Engineer: The site on this methylated-DNA--protein-cysteine methyltransferase from Fulvivirga mixes positive charges, small polar groups and hydrophobic patches. How does a 68-residue helical minibinder satisfy them all?

The target sequence is: MKKLFQSPVGPLCIEANEESLLSITFNPSDIDPSESKKSNVIDHCIAELDQYFKGTLKTFTVPLLLNGTAFQNKVWSELTKIPYGKTISYSELALRLGDVKCIRAAGTANGKNKLPIIIPCHRVIGKDGQLVGFAGGLDKKEWLLKHEGIIKGAQMKIFG

The starting binder is: QNYEKEELIELLDEIYELIENIKDPEEREKYFDKFDEVVKKPNEKELIKFAEELLEAIKETLEEEASQ

Folding the sequences together gives this model.
Amino acid sequence: MKKLFQSPVGPLCIEANEESLLSITFNPSDIDPSESKKSNVIDHCIAELDQYFKGTLKTFTVPLLLNGTAFQNKVWSELTKIPYGKTISYSELALRLGDVKCIRAAGTANGKNKLPIIIPCHRVIGKDGQLVGFAGGLDKKEWLLKHEGIIKGAQMKIFG
Amino acid sequence: QNYEKEELIELLDEIYELIENIKDPEEREKYFDKFDEVVKKPNEKELIKFAEELLEAIKETLEEEASQ
């Protein structure tokens, strides 16, 4: 089941099965103008995304399916623990996974997040506020960080 | 003197972030492979030495890319 959602960061393709959200894709190649198939999961996701973009929702409750490798799922699960308006570094993410030596693998898994926005991969930034990697592009990452009221180091620009 | 873990963690963060900014995918992968070898070093002094050497090499690569 797929549905298009228009957002401040552009169109999003939302995919779910009957029980869980499966993916969010930025700038889908085909925008289907046809009717949306009824999906309680997609409707729940859209309601929460609408509230998030309005600034009234800070914690998502829509059920998610983490369908990656065991390591990817561990990384994505740790991302869900980063609160709205907070950030961590890539080394902090790796330490939460048990060892700073996995920092490359953790950063790669962060960038391969299938559920951006809801699983907050945008909240992982460089130590000095440098933006590195985001599925929808750095412009969208900056937008989300500004939306959440995050103040980065002196070298970071926030779209406003 | 023993190097503090905080200094090592900051070096690893900086190296990771710089490698991600390398535009050429083959060069980026090459440096990530080197990074993986650096982080496997068994003692802190050896790790810091190799991390600093890798950092200098990456900075030179990025400067060359910026001049193209």
């Amino acid at each position: 089941m797929k549905k298009l959602f228009q957002s401040p960061v552009g169109p999003l393709c939302i995919e779910a099965n009957e029980e869980s959200l499966l993916s969010i894709t930025f700038n889908p190649s085909d925008i289907d103008p046809s009717e949306s198939k009824k999906s309680n999961v997609i409707d729940h996701c859209i309601a929460e995304l609408d509230q998030y973009f309005k600034g009234t929702l800070k914690t998502f409750t829509v059920p998610l399916l983490l369908n990656g490798t065991a390591f990817q799922n561990k990384v994505w699960s740790e991302l869900t623990k980063i609160p709205y308006g907070k950030t961590i570094s890539y080394s902090e993410l790796a330490l939460r996974l048990g060892d700073v030596k996995c920092i490359r693998a953790a950063g790669t898994a962060n960038g391969k997040n299938k559920l951006p926005i809801i699983i907050p991969c945008h909240r992982v930034i460089g130590k000095d506020g440098q933006l590195v990697g985001f599925a929808g592009g750095l412009d969208k990452k900056e937008w989300l960080l500004k939306h959440e009221g995050i103040i980065k180091g002196a070298q970071m620009k926030i779209f406003g | 003197q023993n190097y503090e873990k905080e200094e090592l963690i900051e070096l690893l963060d900086e190296i990771y972030e710089l490698i991600e900014n390398i535009k050429d995918p083959e060069e980026r992968e090459k440096y990530f492979d080197k990074f993986d070898e650096v982080v496997k070093k068994p003692n802190e002094k050896e790790l810091i030495k190799f991390a600093e050497e890798l950092l200098e090499a990456i900075k030179e690569t990025l400067e060359e890319e910026a001049s193209q």

Analyst: Every structure and binding outcome here comes from computation, and none is measured. The binder's first helix lies along target S91, I103, K127 and V132, while its second faces K101 and R104. Each mutant is compared with the parent sequence, the best design up to that point.

Engineer: Binder D36 forms a salt bridge with target R104. What does D36E do?

Analyst: Predicted binding is reduced, and the mutant has no reliable placement on the target. The charge is the same, so the extra length may be the problem.

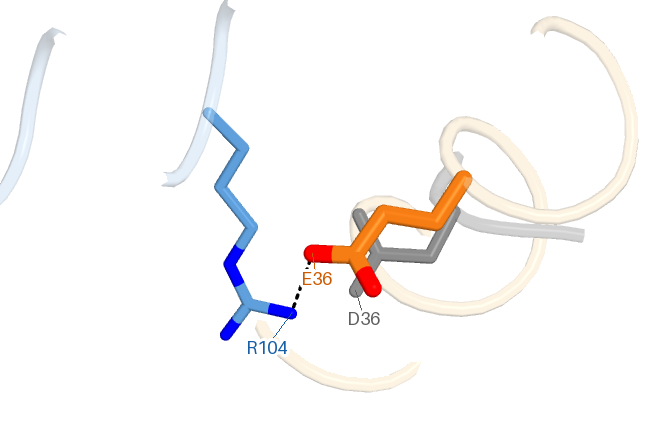
D36E near target R104, with the old side chain gray, the new one orange and target residues blue. In every panel, a dashed line is a polar contact in that particular model; the text counts only contacts that most of the models share.

Engineer: Binder I9 only grazes target S91, L95 and V100. How about I9L?

Analyst: Predicted binding is improved, and L9 is kept. It settles against S91 and L95, perhaps because leucine branches farther from the backbone. Binder D13 gains hydrogen bonds to target S89 and the Y90 backbone, and binder E10 pairs with target K127, although binder F32 and F35 lose some contact with R104.

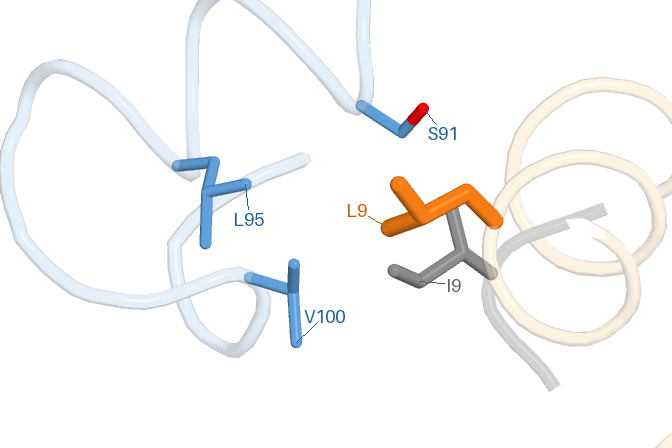
I9L beside target S91, L95 and V100.

Engineer: Binder K5 has no consistent contact with the target. Does K5E matter?

Analyst: Predicted binding is essentially unchanged, so K5 stays. E5 finds no steady partner either, and the E10 salt bridge to K127 disappears at no evident cost.

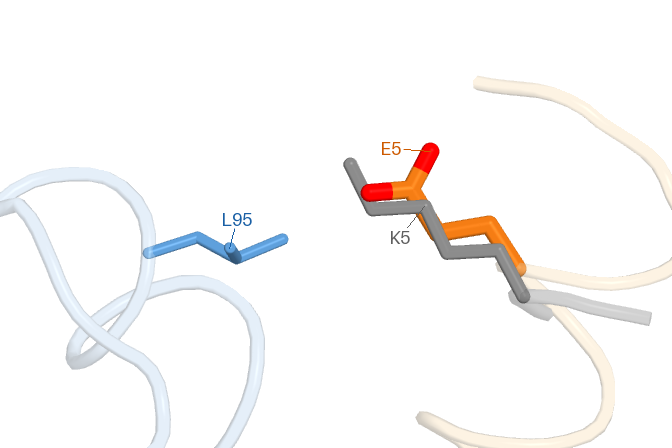
K5E shown with target L95.

Engineer: And K40Q, where the binder's lysine just brushes target K101?

Analyst: The mutation is computed to be favorable and joins the parent sequence. Q40 rests against K101, and removing a positive charge beside that lysine plausibly relieves repulsion.

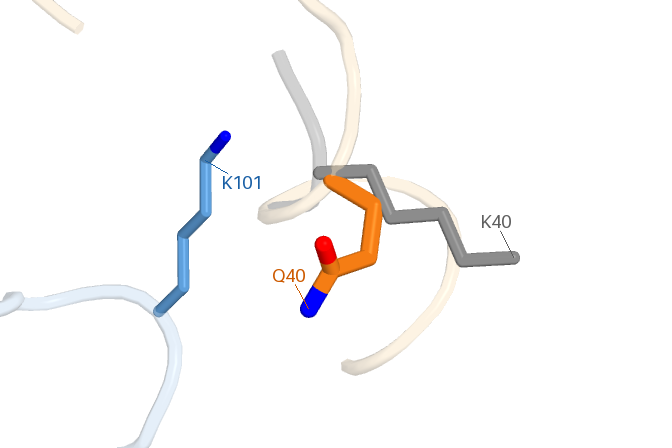
K40Q beside target K101.

Engineer: Binder D36 lies against R104 as well as pairing with its charge. What about D36Y?

Analyst: Predicted binding is greatly reduced, with no dependable bound arrangement. Since glutamate also fares poorly, the position seems to need a carboxylate on a short side chain.

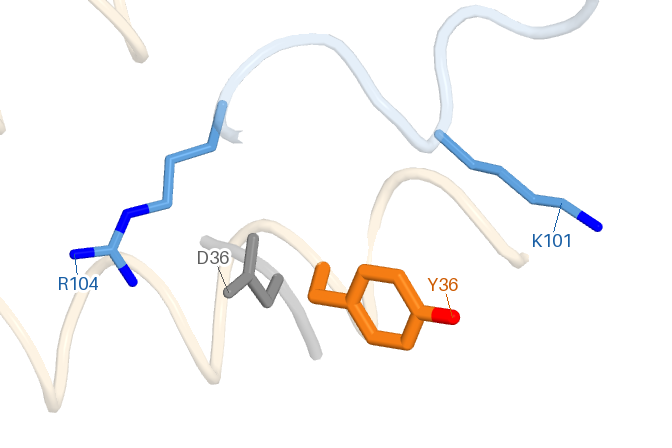
D36Y near target K101 and R104.

Engineer: Binder E17 sits against target G126. What happens with E17T?

Analyst: Predicted binding is improved, and T17 carries forward. It keeps G126, adds target Q130 and hydrogen-bonds to the K127 backbone. Binder E14 now meets K127, while binder Y16 leaves R104. A shorter polar side chain probably nestles better against this loop.

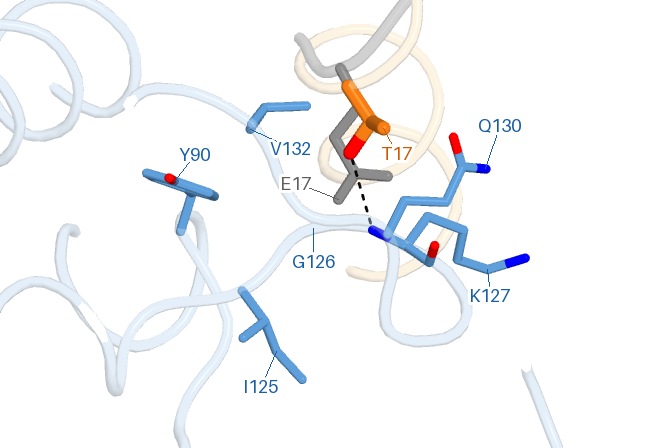
E17T among target Y90, I125, G126, K127, Q130 and V132.

Engineer: Binder F32 leans on R104, and binder D33 forms a salt bridge with it. What about F32L+D33S?

Analyst: The pair is computed to be unfavorable. L32 still contacts R104, but S33 scarcely reaches it, and D13 loses hydrogen bonds to S89 and S91. The missing charge or the missing ring could be responsible; this mutant cannot separate them.

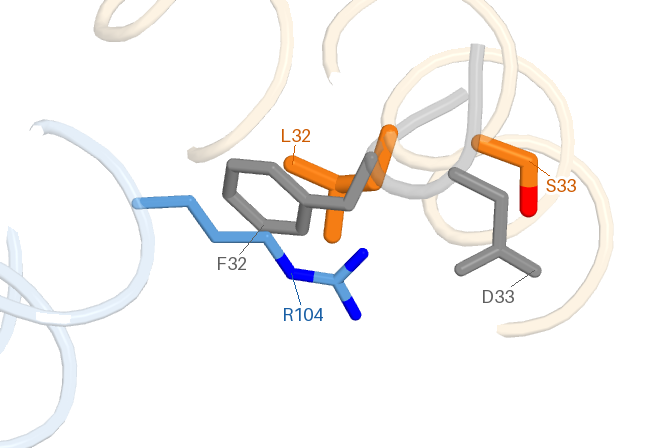
F32L+D33S beside target R104.

Engineer: Binder D13 hydrogen-bonds to the target's S89 and S91 side chains and the Y90 and S91 backbone. How does D13E fare?

Analyst: Predicted binding is sharply reduced. E13 keeps the bonds to Y90 and S91 and reaches the K127 backbone, but loses S89. Binder T17 gives up its K127 bond and Q130 contact, suggesting that the longer side chain displaces its neighbors.

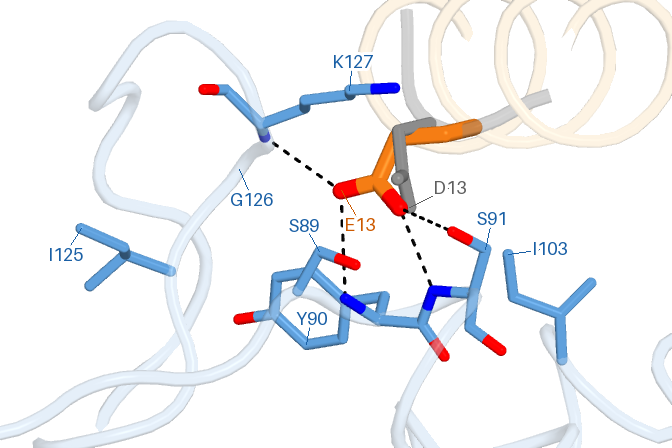
D13E among target S89, Y90, S91, I103, I125, G126 and K127.

Engineer: What if D13L puts a hydrocarbon where the aspartate bonds to S89, Y90 and S91?

Analyst: That is computed to be strongly unfavorable, and no trustworthy complex emerges. Leucine is close to aspartate in shape, but its side chain cannot accept hydrogen bonds, likely leaving those target groups unsatisfied.

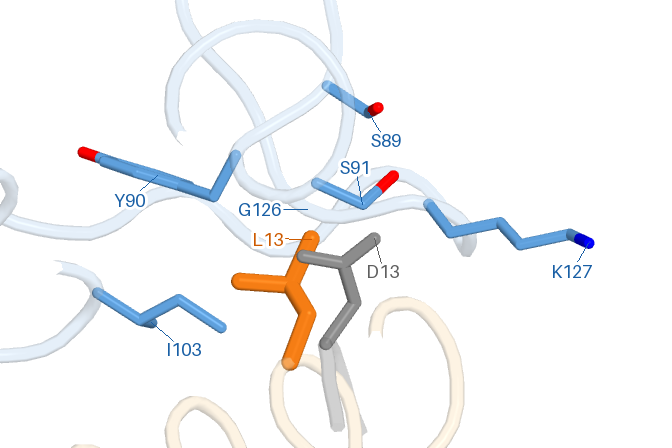
D13L among target S89, Y90, S91, I103, G126 and K127.

Engineer: And D13Q, which offers those same partners an amide?

Analyst: Predicted binding is greatly reduced here too, and the binder's placement is uncertain. Glutamine is both longer and uncharged, so polarity alone appears insufficient.

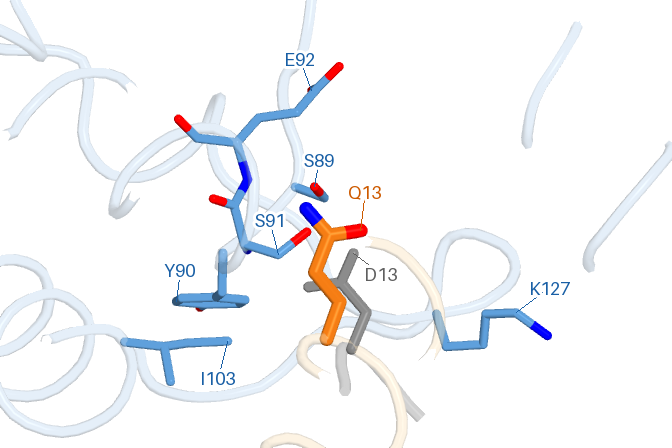
D13Q laid onto the parent sequence's pose, with target S89, Y90, S91, E92, I103 and K127.

Engineer: Binder E14 lies against target K127. What does E14D bring?

Analyst: It is computed to be unfavorable. D14 loses that contact and sits near the negative charge of target D128, while D13 shifts from the serine side chains toward K127. Repulsion and the shorter reach may both contribute.

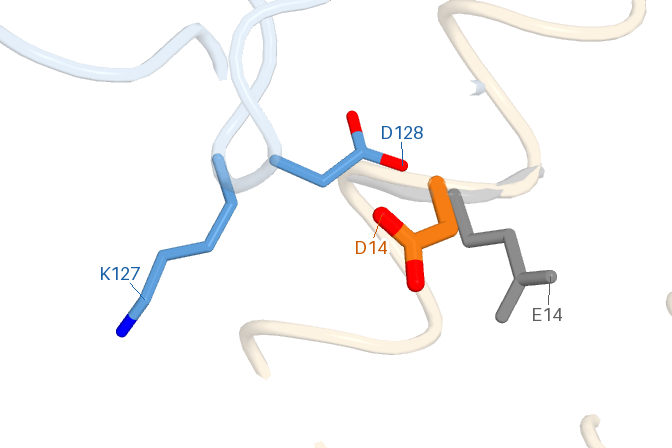
E14D beside target K127 and D128.

Engineer: What about D13W, at the aspartate that ties together S89, Y90 and S91?

Analyst: Predicted binding is severely reduced, without a credible docked structure. The indole is probably too bulky and cannot reproduce the carboxylate's bonds. Together, the substitutions here suggest that both size and charge matter.

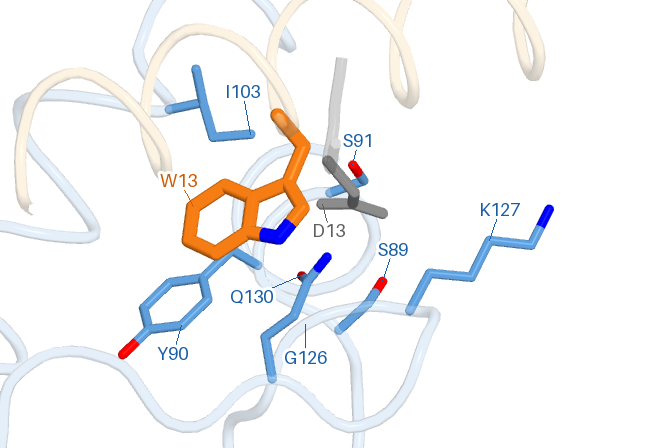
D13W among target S89, Y90, S91, I103, G126, K127 and Q130.

Engineer: Binder E20 touches target V132, and binder E29 forms a salt bridge with R104. How does E20R+E29G turn out?

Analyst: Predicted binding is reduced. R20 stays against V132 and bonds to its backbone, but G29 hardly contacts R104, and D13 loses its Y90 bond. Glycine removes a salt bridge and tends to destabilize helices, though neither mutation is tested alone.

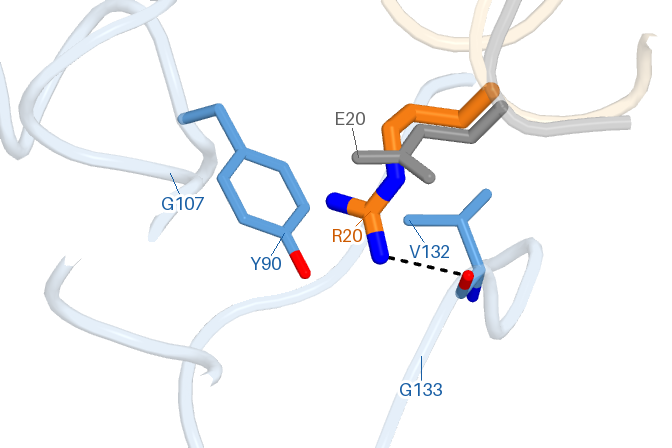
E20R with target Y90, G107, V132 and G133.

Engineer: The ring of binder F32 rests on R104. What does adding a hydroxyl with F32Y do?

Analyst: It is computed to be highly unfavorable. Y32 still meets R104, but D33 loses its salt bridge, D36 loses close packing there, and Q40 leaves K101. The hydroxyl may disturb how the second helix sits around the arginine.

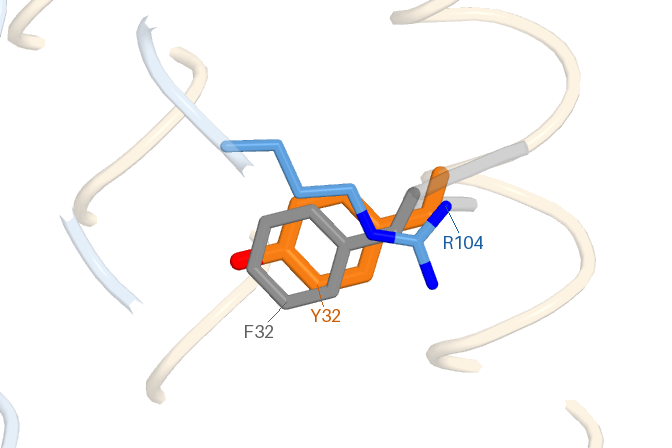
F32Y beside target R104.

Engineer: Binder V39 contacts target K101. And V39E?

Analyst: Predicted binding is reduced. Despite its opposite charge, E39 makes only glancing contact with K101, and the D13 bond to S89 and the T17 bond to K127 disappear. This position may suit the lysine's hydrocarbon stem more than its charged tip.

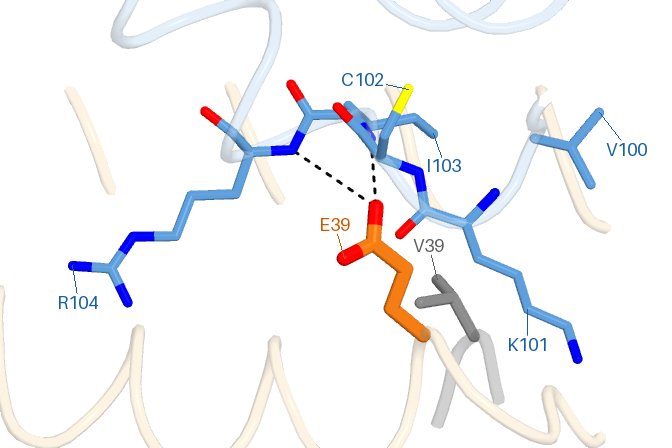
V39E near target V100, K101, C102, I103 and R104.

Engineer: Binder F35 covers target I103. What follows from F35K?

Analyst: Predicted binding is reduced by a wide margin. K35 only skims K101 and I103, while D13 and T17 lose hydrogen bonds. The likely cost is trading hydrophobic contact for a positive charge on an already positive surface.

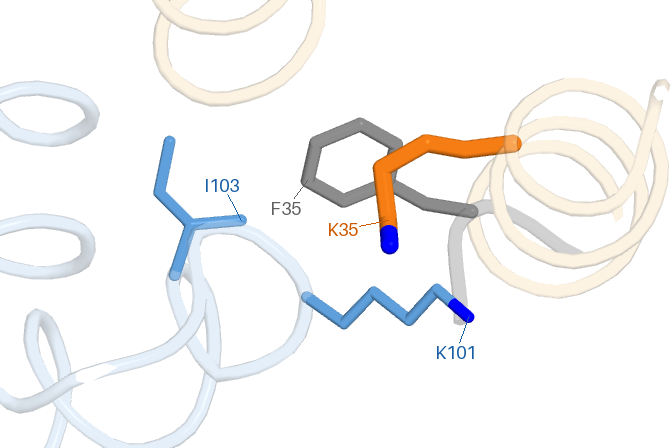
F35K beside target K101 and I103.

Engineer: With binder E20 against V132 and binder V39 against K101, what does E20M+V39L give?

Analyst: The pair is computed to be favorable and enters the parent sequence. M20 and L39 keep the same partners, while D36 loses its packing against R104 and Q40 its contact with K101. Better hydrophobic fit is plausible, but the contacts do not explain the gain, and neither mutation can take the credit alone.

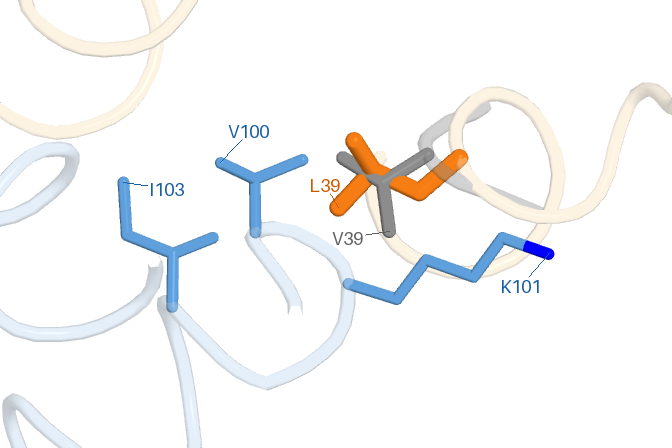
V39L near target V100, K101 and I103.

Engineer: Which design comes out best overall?

Analyst: The one carrying I9L+E17T+E20M+V39L+K40Q. Its predicted binding is greatly improved over the start, and its interface is modelled with confidence.

Its sequence is: QNYEKEELLELLDEIYTLIMNIKDPEEREKYFDKFDEVLQKPNEKELIKFAEELLEAIKETLEEEASQ

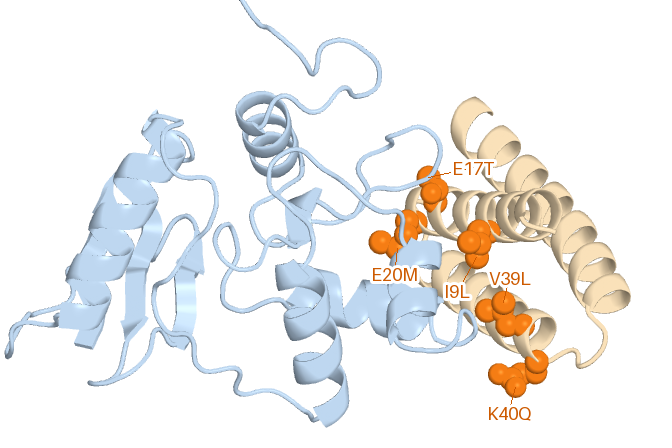
The final complex, with the target pale blue, the binder pale orange and the side chains that differ from the start as orange spheres.

Engineer: So what does this target want from a binder?

Analyst: On the first helix, the predictions favor aspartate at 13 above all, bonding to target S89, Y90 and S91. Around it they favor leucine at 9 against S91, glutamate at 14 against K127, and threonine at 17 on the G126 to Q130 loop. Binder L12 and Y16 cover target V100, Y90 and I103, though neither is varied.

On the second helix, they favor surrounding target R104 with binder E29, F32, D33 and D36, with the evidence for 29 and 33 coming only from paired mutations. Phenylalanine at 35 suits target I103, and neutral glutamine is preferred to lysine at 40. Methionine at 20 and leucine at 39 are favored as a pair, facing target V132 and K101.

The predictions argue against larger or uncharged side chains at 13 and 36, shortening the acid at 14, adding a hydroxyl at 32, and putting lysine at 35 or glutamate at 39. Even on this positive surface, an acid appears to need the right length and location.